# Nanobody variants against sulfur reduction protein DsrE

The target was sulfur reduction protein DsrE from Methanobacteriales.

Target sequence: MKSALIIIDRAPYGCENAFSGLYIVIACLNSSLDADVLLMEDGVYAAVADQVSEAIGYPNVEELTYLIFPEGSVFVHERSLKERGLEEEDLVEAAEIINDEELHEILSAKSETAILKI

Starting nanobody, numbered sequentially along the chain: EVKLVESGGGLVQPGGSLRLSCAASGRIFSIPPMGWYRQTPGKQRDLVAGITRNGYTKYGDSVKGRFTISRDNTKNTVYLQMNSLKPEDTAVYYCAAKILLRGEGLPRLYWGQGTQVTVSS

A model of the two together, with the target as the first chain:
Amino acid sequence: MKSALIIIDRAPYGCENAFSGLYIVIACLNSSLDADVLLMEDGVYAAVADQVSEAIGYPNVEELTYLIFPEGSVFVHERSLKERGLEEEDLVEAAEIINDEELHEILSAKSETAILKI
Amino acid sequence: EVKLVESGGGLVQPGGSLRLSCAASGRIFSIPPMGWYRQTPGKQRDLVAGITRNGYTKYGDSVKGRFTISRDNTKNTVYLQMNSLKPEDTAVYYCAAKILLRGEGLPRLYWGQGTQVTVSS
Repeated sequence: MKSALIIIDRAPYGCENAFSGLYIVIACLNSSLDADVLLMEDGVYAAVADQVSEAIGYPNVEELTYLIFPEGSVFVHERSLKERGLEEEDLVEAAEIINDEELHEILSAKSETAILKI
Repeated sequence: EVKLVESGGGLVQPGGSLRLSCAASGRIFSIPPMGWYRQTPGKQRDLVAGITRNGYTKYGDSVKGRFTISRDNTKNTVYLQMNSLKPEDTAVYYCAAKILLRGEGLPRLYWGQGTQVTVSS
């Protein structure tokens, strides 16, 4: 009945959008609301693992992704990764890489889902 | 349409072992993340273990080191190996899966019927 999808499609420069999105998901889950995060376009950089993110200067949100799993999902768009030269081994372990067909299905959210783009 | 079928519960002595399994069936669009929760009367369901499609696992603090979750993606089946069982592990164990069905949008959390595990001397 009640669910939320938080979409992060901008790079986490300065960290606030990525942290805000992940904290919103965690808050939803703590209140028994189903919630997932979708990382696409430049937002996929938020899923880069600690060692890689430190090398490229992006904020590391890896610990927050582990708090979301398994009640929530951290979806990462496959084509956005390929366009940016990122591979599965570059990502936090909780990341669930999704293809375009899965993305299309997820974005076809029903009326019971709140969509928040940050 | 979607069914989660658990098996493997029962009565066991302290220190013993059990292996639970749960098969997800139906018109499942993609490989789902799966997990196990448990519930004692009068309490909320607690996470026991979860596993992603790619094999990343997470465990509840009270079972870490004693329980092992694994999966077979070709069968959409998840397993929970429970070792060194304690009376405190007595609960109804529920299989859960976050299943994406075509036409439903976001994945929904589905639950099995539950299987009783009793650890008693």

All structures and effects on binding were computational predictions, not measurements.

## 1. Tyr56Arg

In the starting design, the first baseline, Tyr56 of CDR2 lay against target Tyr66, Phe69, Glu93 and Ala94. Arginine was predicted to destabilize the complex greatly. No reliable binding geometry emerged, perhaps because a flexible, charged chain suited this largely nonpolar patch poorly.

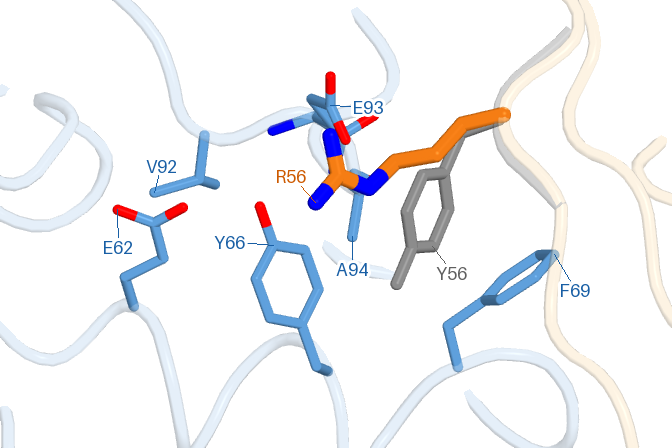
Tyr56Arg (old side chain gray, new orange) overlaid on the baseline pose, with target residues including Tyr66, Phe69 and Glu93 in blue. In every panel, a dashed line is a polar contact in that particular model; only those that persist from model to model count as bonds in the text.

## 2. Tyr56Leu

Leucine replaced the same ring beside target Tyr66 and Phe69. The predicted effect was negative. Leu56 kept the other three partners but lost target Phe69, suggesting that a smaller aliphatic group could not cover the patch.

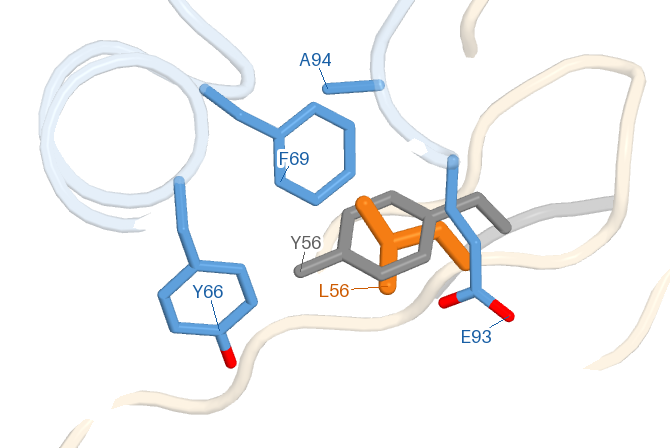
Tyr56Leu beside target Tyr66, Phe69, Glu93 and Ala94.

## 3. Tyr56Phe

This change removed only the hydroxyl from the ring on that patch. It was predicted to stabilize the complex, and the mutant became the baseline. Phe56 kept all four partners, while binder Tyr37 and Lys98 gained hydrogen bonds to target Glu71 and Ser73, respectively. The ring probably supplied the useful packing, and the hydroxyl may have been costly to bury.

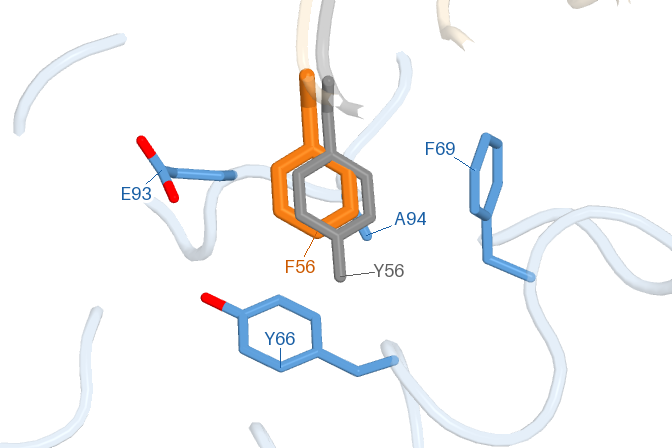
Tyr56Phe beside target Tyr66, Phe69, Glu93 and Ala94.

## 4. Lys58Gly + Gly105Leu

Lys58 in CDR2 hydrogen-bonded to the backbone of target Tyr66 and Phe69, while the backbone of CDR3 Gly105 bonded to target Glu105. The predicted effect was strongly negative. The mutant could not be placed reliably, and either the missing amine or the added bulk could have been responsible.

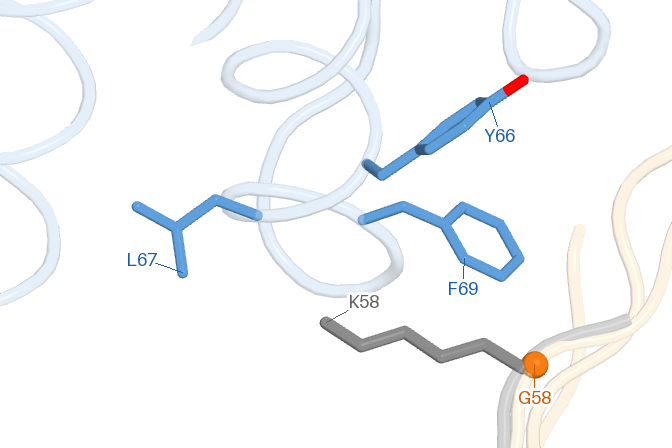
Lys58Gly overlaid on the baseline pose, near target Tyr66, Leu67 and Phe69.

## 5. Thr52Asn

Thr52 in CDR2 rested against target Phe69. Asparagine had a positive predicted effect and joined Phe56 in the baseline. It preserved that contact, reached target Glu96 and hydrogen-bonded to the backbone of target Glu93. Its amide probably spanned a gap that threonine could not.

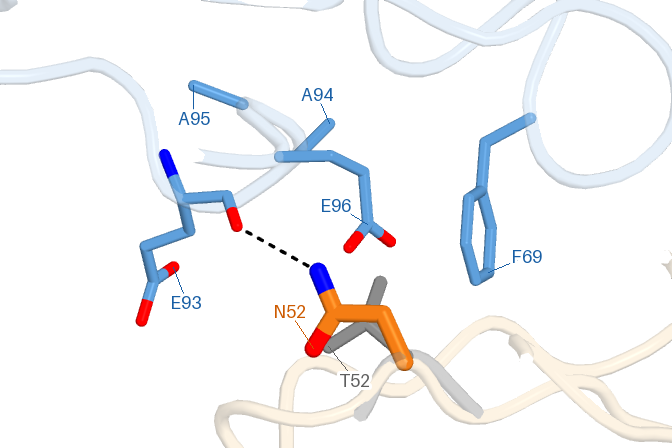
Thr52Asn with target Phe69, Glu93 and Glu96.

## 6. Arg53His + Gly105Ser

Arg53 in CDR2 formed a salt bridge with target Glu102, and binder Gly105 bonded to target Glu105. Together, the changes were predicted to destabilize the complex severely, leaving no dependable pose. Histidine, shorter and mostly neutral, would struggle to keep the bridge, but serine may also have disturbed CDR3.

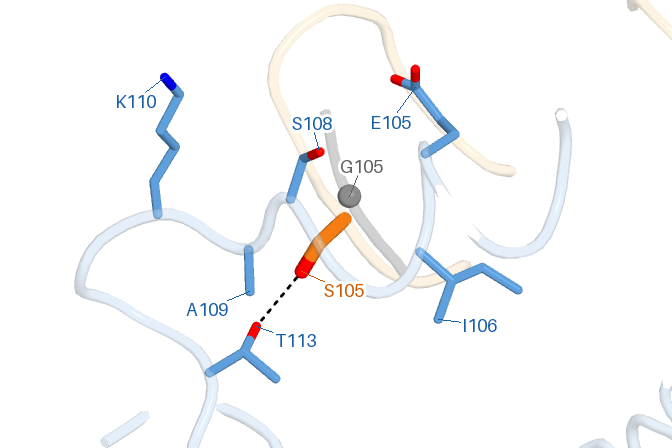
Gly105Ser near target Glu105, Ala109 and Lys110.

## 7. Gly105Asn

Here binder Gly105, with its backbone bond to target Glu105, was changed alone. The predicted effect was strongly negative. Asn105 touched target Lys110 but lost that bond; binder Gly103 also lost its bond to target Glu105, and binder Leu100 its packing. The loop apparently depended on glycine's small size or backbone freedom, which could also explain mutants 4 and 6.

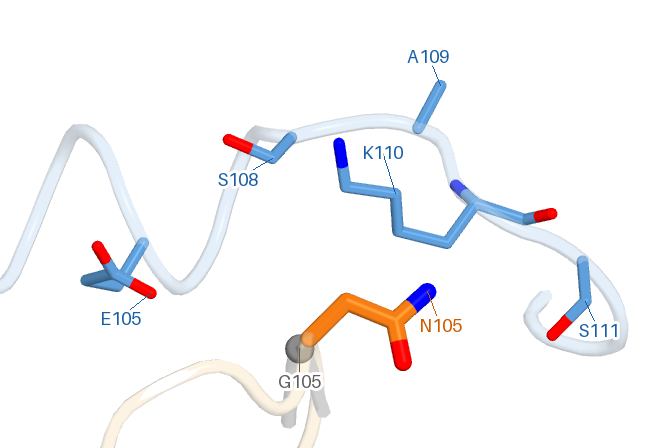
Gly105Asn near target Glu105, Ser108 and Lys110.

## 8. Gly50Leu

Gly50 in CDR2 only grazed target Phe69. Leucine was predicted to destabilize the complex greatly. It contacted target Phe69 and Pro70, but binder Tyr37, Leu47 and Asn54 lost their respective interactions with target Glu71, Pro70 and Glu88. The extra bulk likely wedged the surfaces apart.

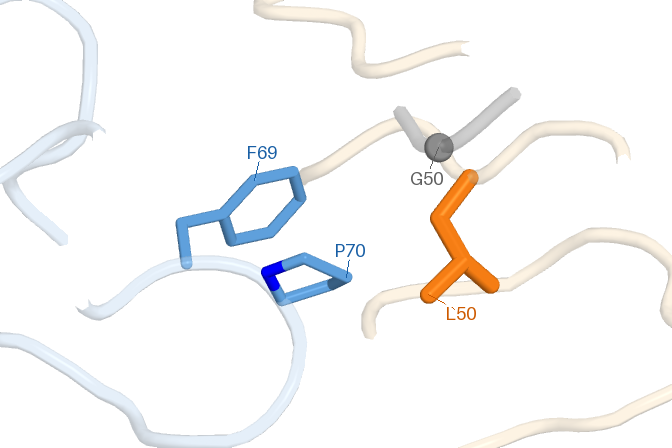
Gly50Leu beside target Phe69 and Pro70.

## 9. Leu100Lys + Gly105Leu

In CDR3, Leu100 lay against target Glu102 and Glu105, and Gly105 bonded to the latter. The pair had a large negative predicted effect, with no trustworthy pose. Losing glycine may have sufficed, so lysine's own effect beside the glutamates remained unknown.

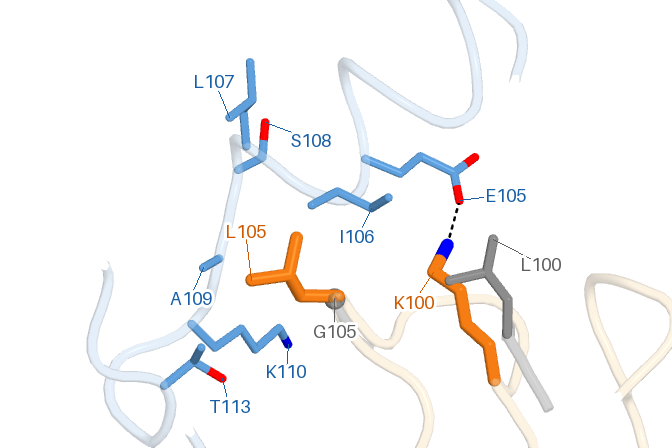
Leu100Lys + Gly105Leu near target Glu105, Ile106 and Lys110.

## 10. Lys58Tyr + Pro107Met

In this baseline, binder Lys58 bonded to the backbone of target Tyr66, Leu67 and Phe69, while CDR3 Pro107 touched target Phe75. These changes were predicted to destabilize the complex sharply. No convincing arrangement emerged. Tyrosine could hardly replace an amine serving three backbone groups, although losing the rigid proline may have mattered too.

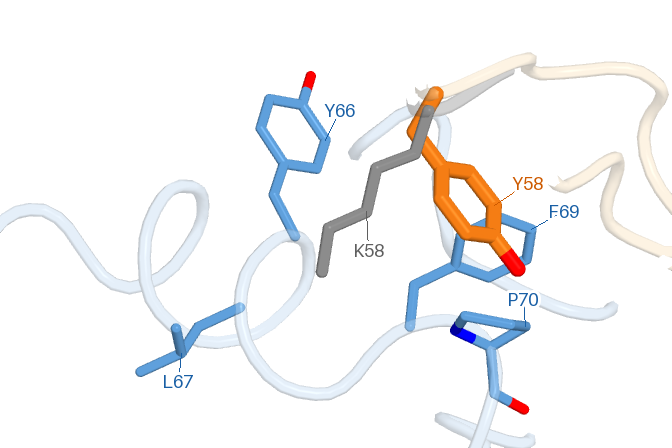
Lys58Tyr overlaid on the baseline pose, near target Tyr66, Leu67, Phe69 and Pro70.

## 11. Phe29Pro

Phe29 in CDR1 covered Glu101, Glu102 and Glu105 on a target helix. For proline, the predicted effect was negative. It made no lasting contact, and binder Arg53 lost its salt bridge to target Glu102. The aromatic ring had probably steadied this region by lying on the glutamates' methylene groups.

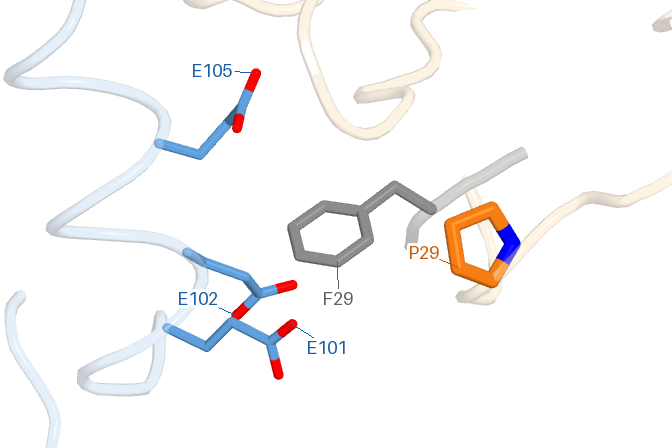
Phe29Pro with target Glu101, Glu102 and Glu105.

## 12. Pro107Lys

Binder Pro107 sat against target Phe75. Lysine was predicted to destabilize the complex. It found no steady partner, and although binder Leu106 reached target Phe75 instead, binder Glu104 lost its backbone bond to target Glu105. Proline may have shaped the loop as well as providing packing.

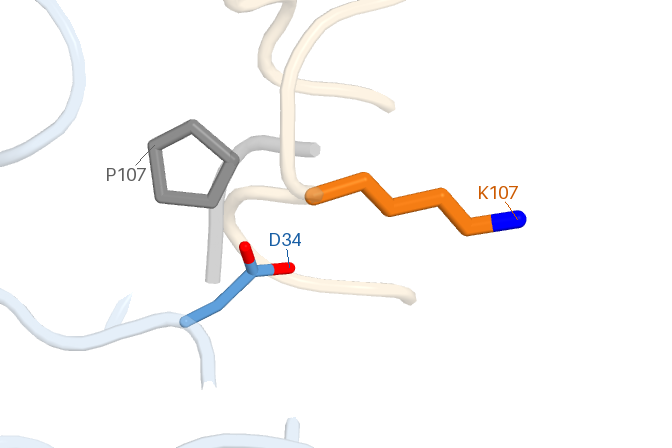
Pro107Lys near target Asp34, with the baseline binder overlaid on the mutant's pose.

## 13. Leu100Trp

Binder Leu100 touched target Glu102 and Glu105. With tryptophan, the predicted effect was roughly neutral, so the baseline kept leucine. Trp100 gained target Phe75, Ile98 and Ile106 but left Glu105, while binder Leu106 lost target Thr113. Gains and losses apparently balanced.

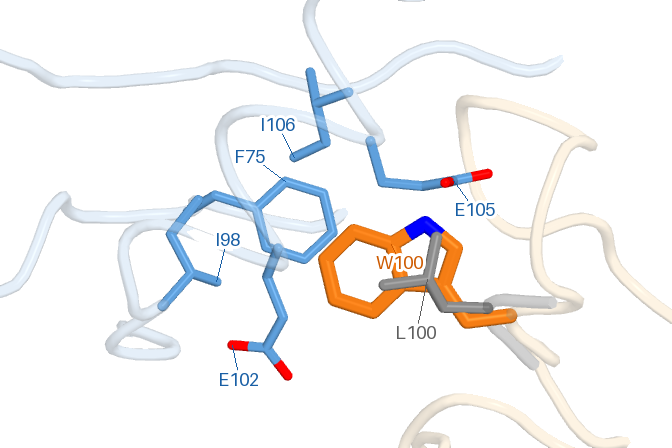
Leu100Trp among target Phe75, Ile98, Glu102, Glu105 and Ile106.

## 14. Phe29Asp

Aspartate replaced the CDR1 ring lying across target Glu101, Glu102 and Glu105. It was predicted to destabilize the complex greatly. The same contacts disappeared as with proline, so the larger penalty plausibly reflected repulsion from the acidic helix.

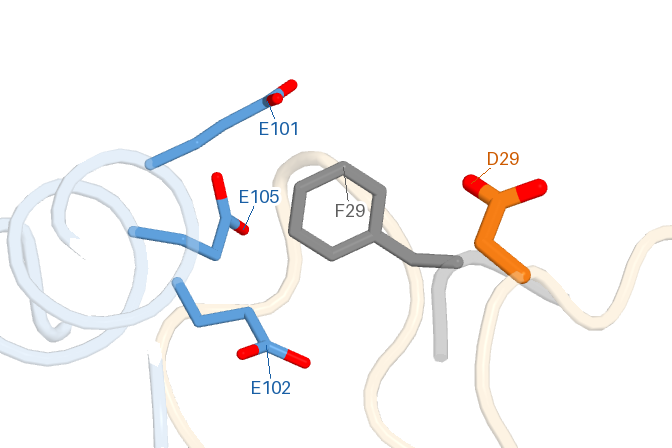
Phe29Asp with target Glu101, Glu102 and Glu105.

## 15. Pro33Ser + Asn54Arg

Pro33 in CDR1 scarcely reached target Glu96, while Asn54 in CDR2 hydrogen-bonded to target Glu88. The predicted effect was positive, and both changes entered the baseline. Arg54 formed a salt bridge with target Glu88 and bonded to the backbone of target Glu88, Val92, Glu93 and Ala95. Ser33 touched target Phe69, and binder Pro32 settled against target Phe75 and Glu96. Arginine's charge and multiple donors likely suited this site, but neither change was tested alone.

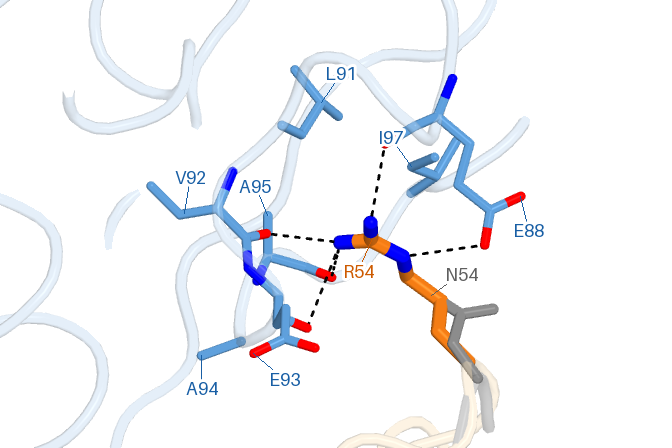
Asn54Arg among target Glu88, Val92, Glu93 and Ala95.

## 16. Pro32Asn

Pro32 in CDR1 now contacted target Phe75 and Glu96. Asparagine was predicted to leave stability about unchanged and was not kept. Of those partners it retained only Phe75. Binder Ser33 gained a backbone bond to target Glu96 while binder Gly105 lost its own to target Glu105, possibly an even trade.

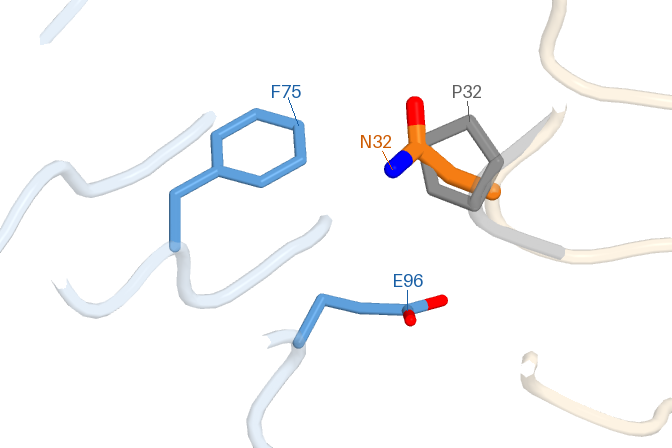
Pro32Asn beside target Phe75 and Glu96.

## What the predictions favored

The best design was mutant 15, carrying Pro33Ser + Thr52Asn + Asn54Arg + Tyr56Phe. Its interface was modelled confidently, and its complex was predicted to be far more stable than the starting one.

Final sequence: EVKLVESGGGLVQPGGSLRLSCAASGRIFSIPSMGWYRQTPGKQRDLVAGINRRGFTKYGDSVKGRFTISRDNTKNTVYLQMNSLKPEDTAVYYCAAKILLRGEGLPRLYWGQGTQVTVSS

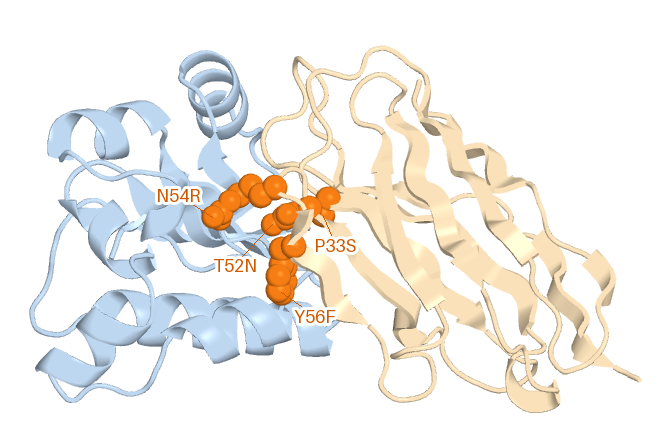
The final complex, with the target pale blue, the binder pale orange and changed side chains as orange spheres.

The predictions favored aromatic rings at two binder positions: Phe56 against target Tyr66 and Phe69, and Phe29 across the acidic helix. They also favored hydrogen-bond donors that reached the target backbone, most clearly Asn52. Arg54 with Ser33, Lys58 and the salt-bridging Arg53 fitted that pattern, though their evidence came only from paired changes.

The preferred CDR3 kept Gly105 and Pro107, while position 100 accepted leucine or tryptophan. The changes to avoid were bulk at binder positions 50 and 105, loss of either aromatic ring, and negative charge at position 29, facing the target's glutamates.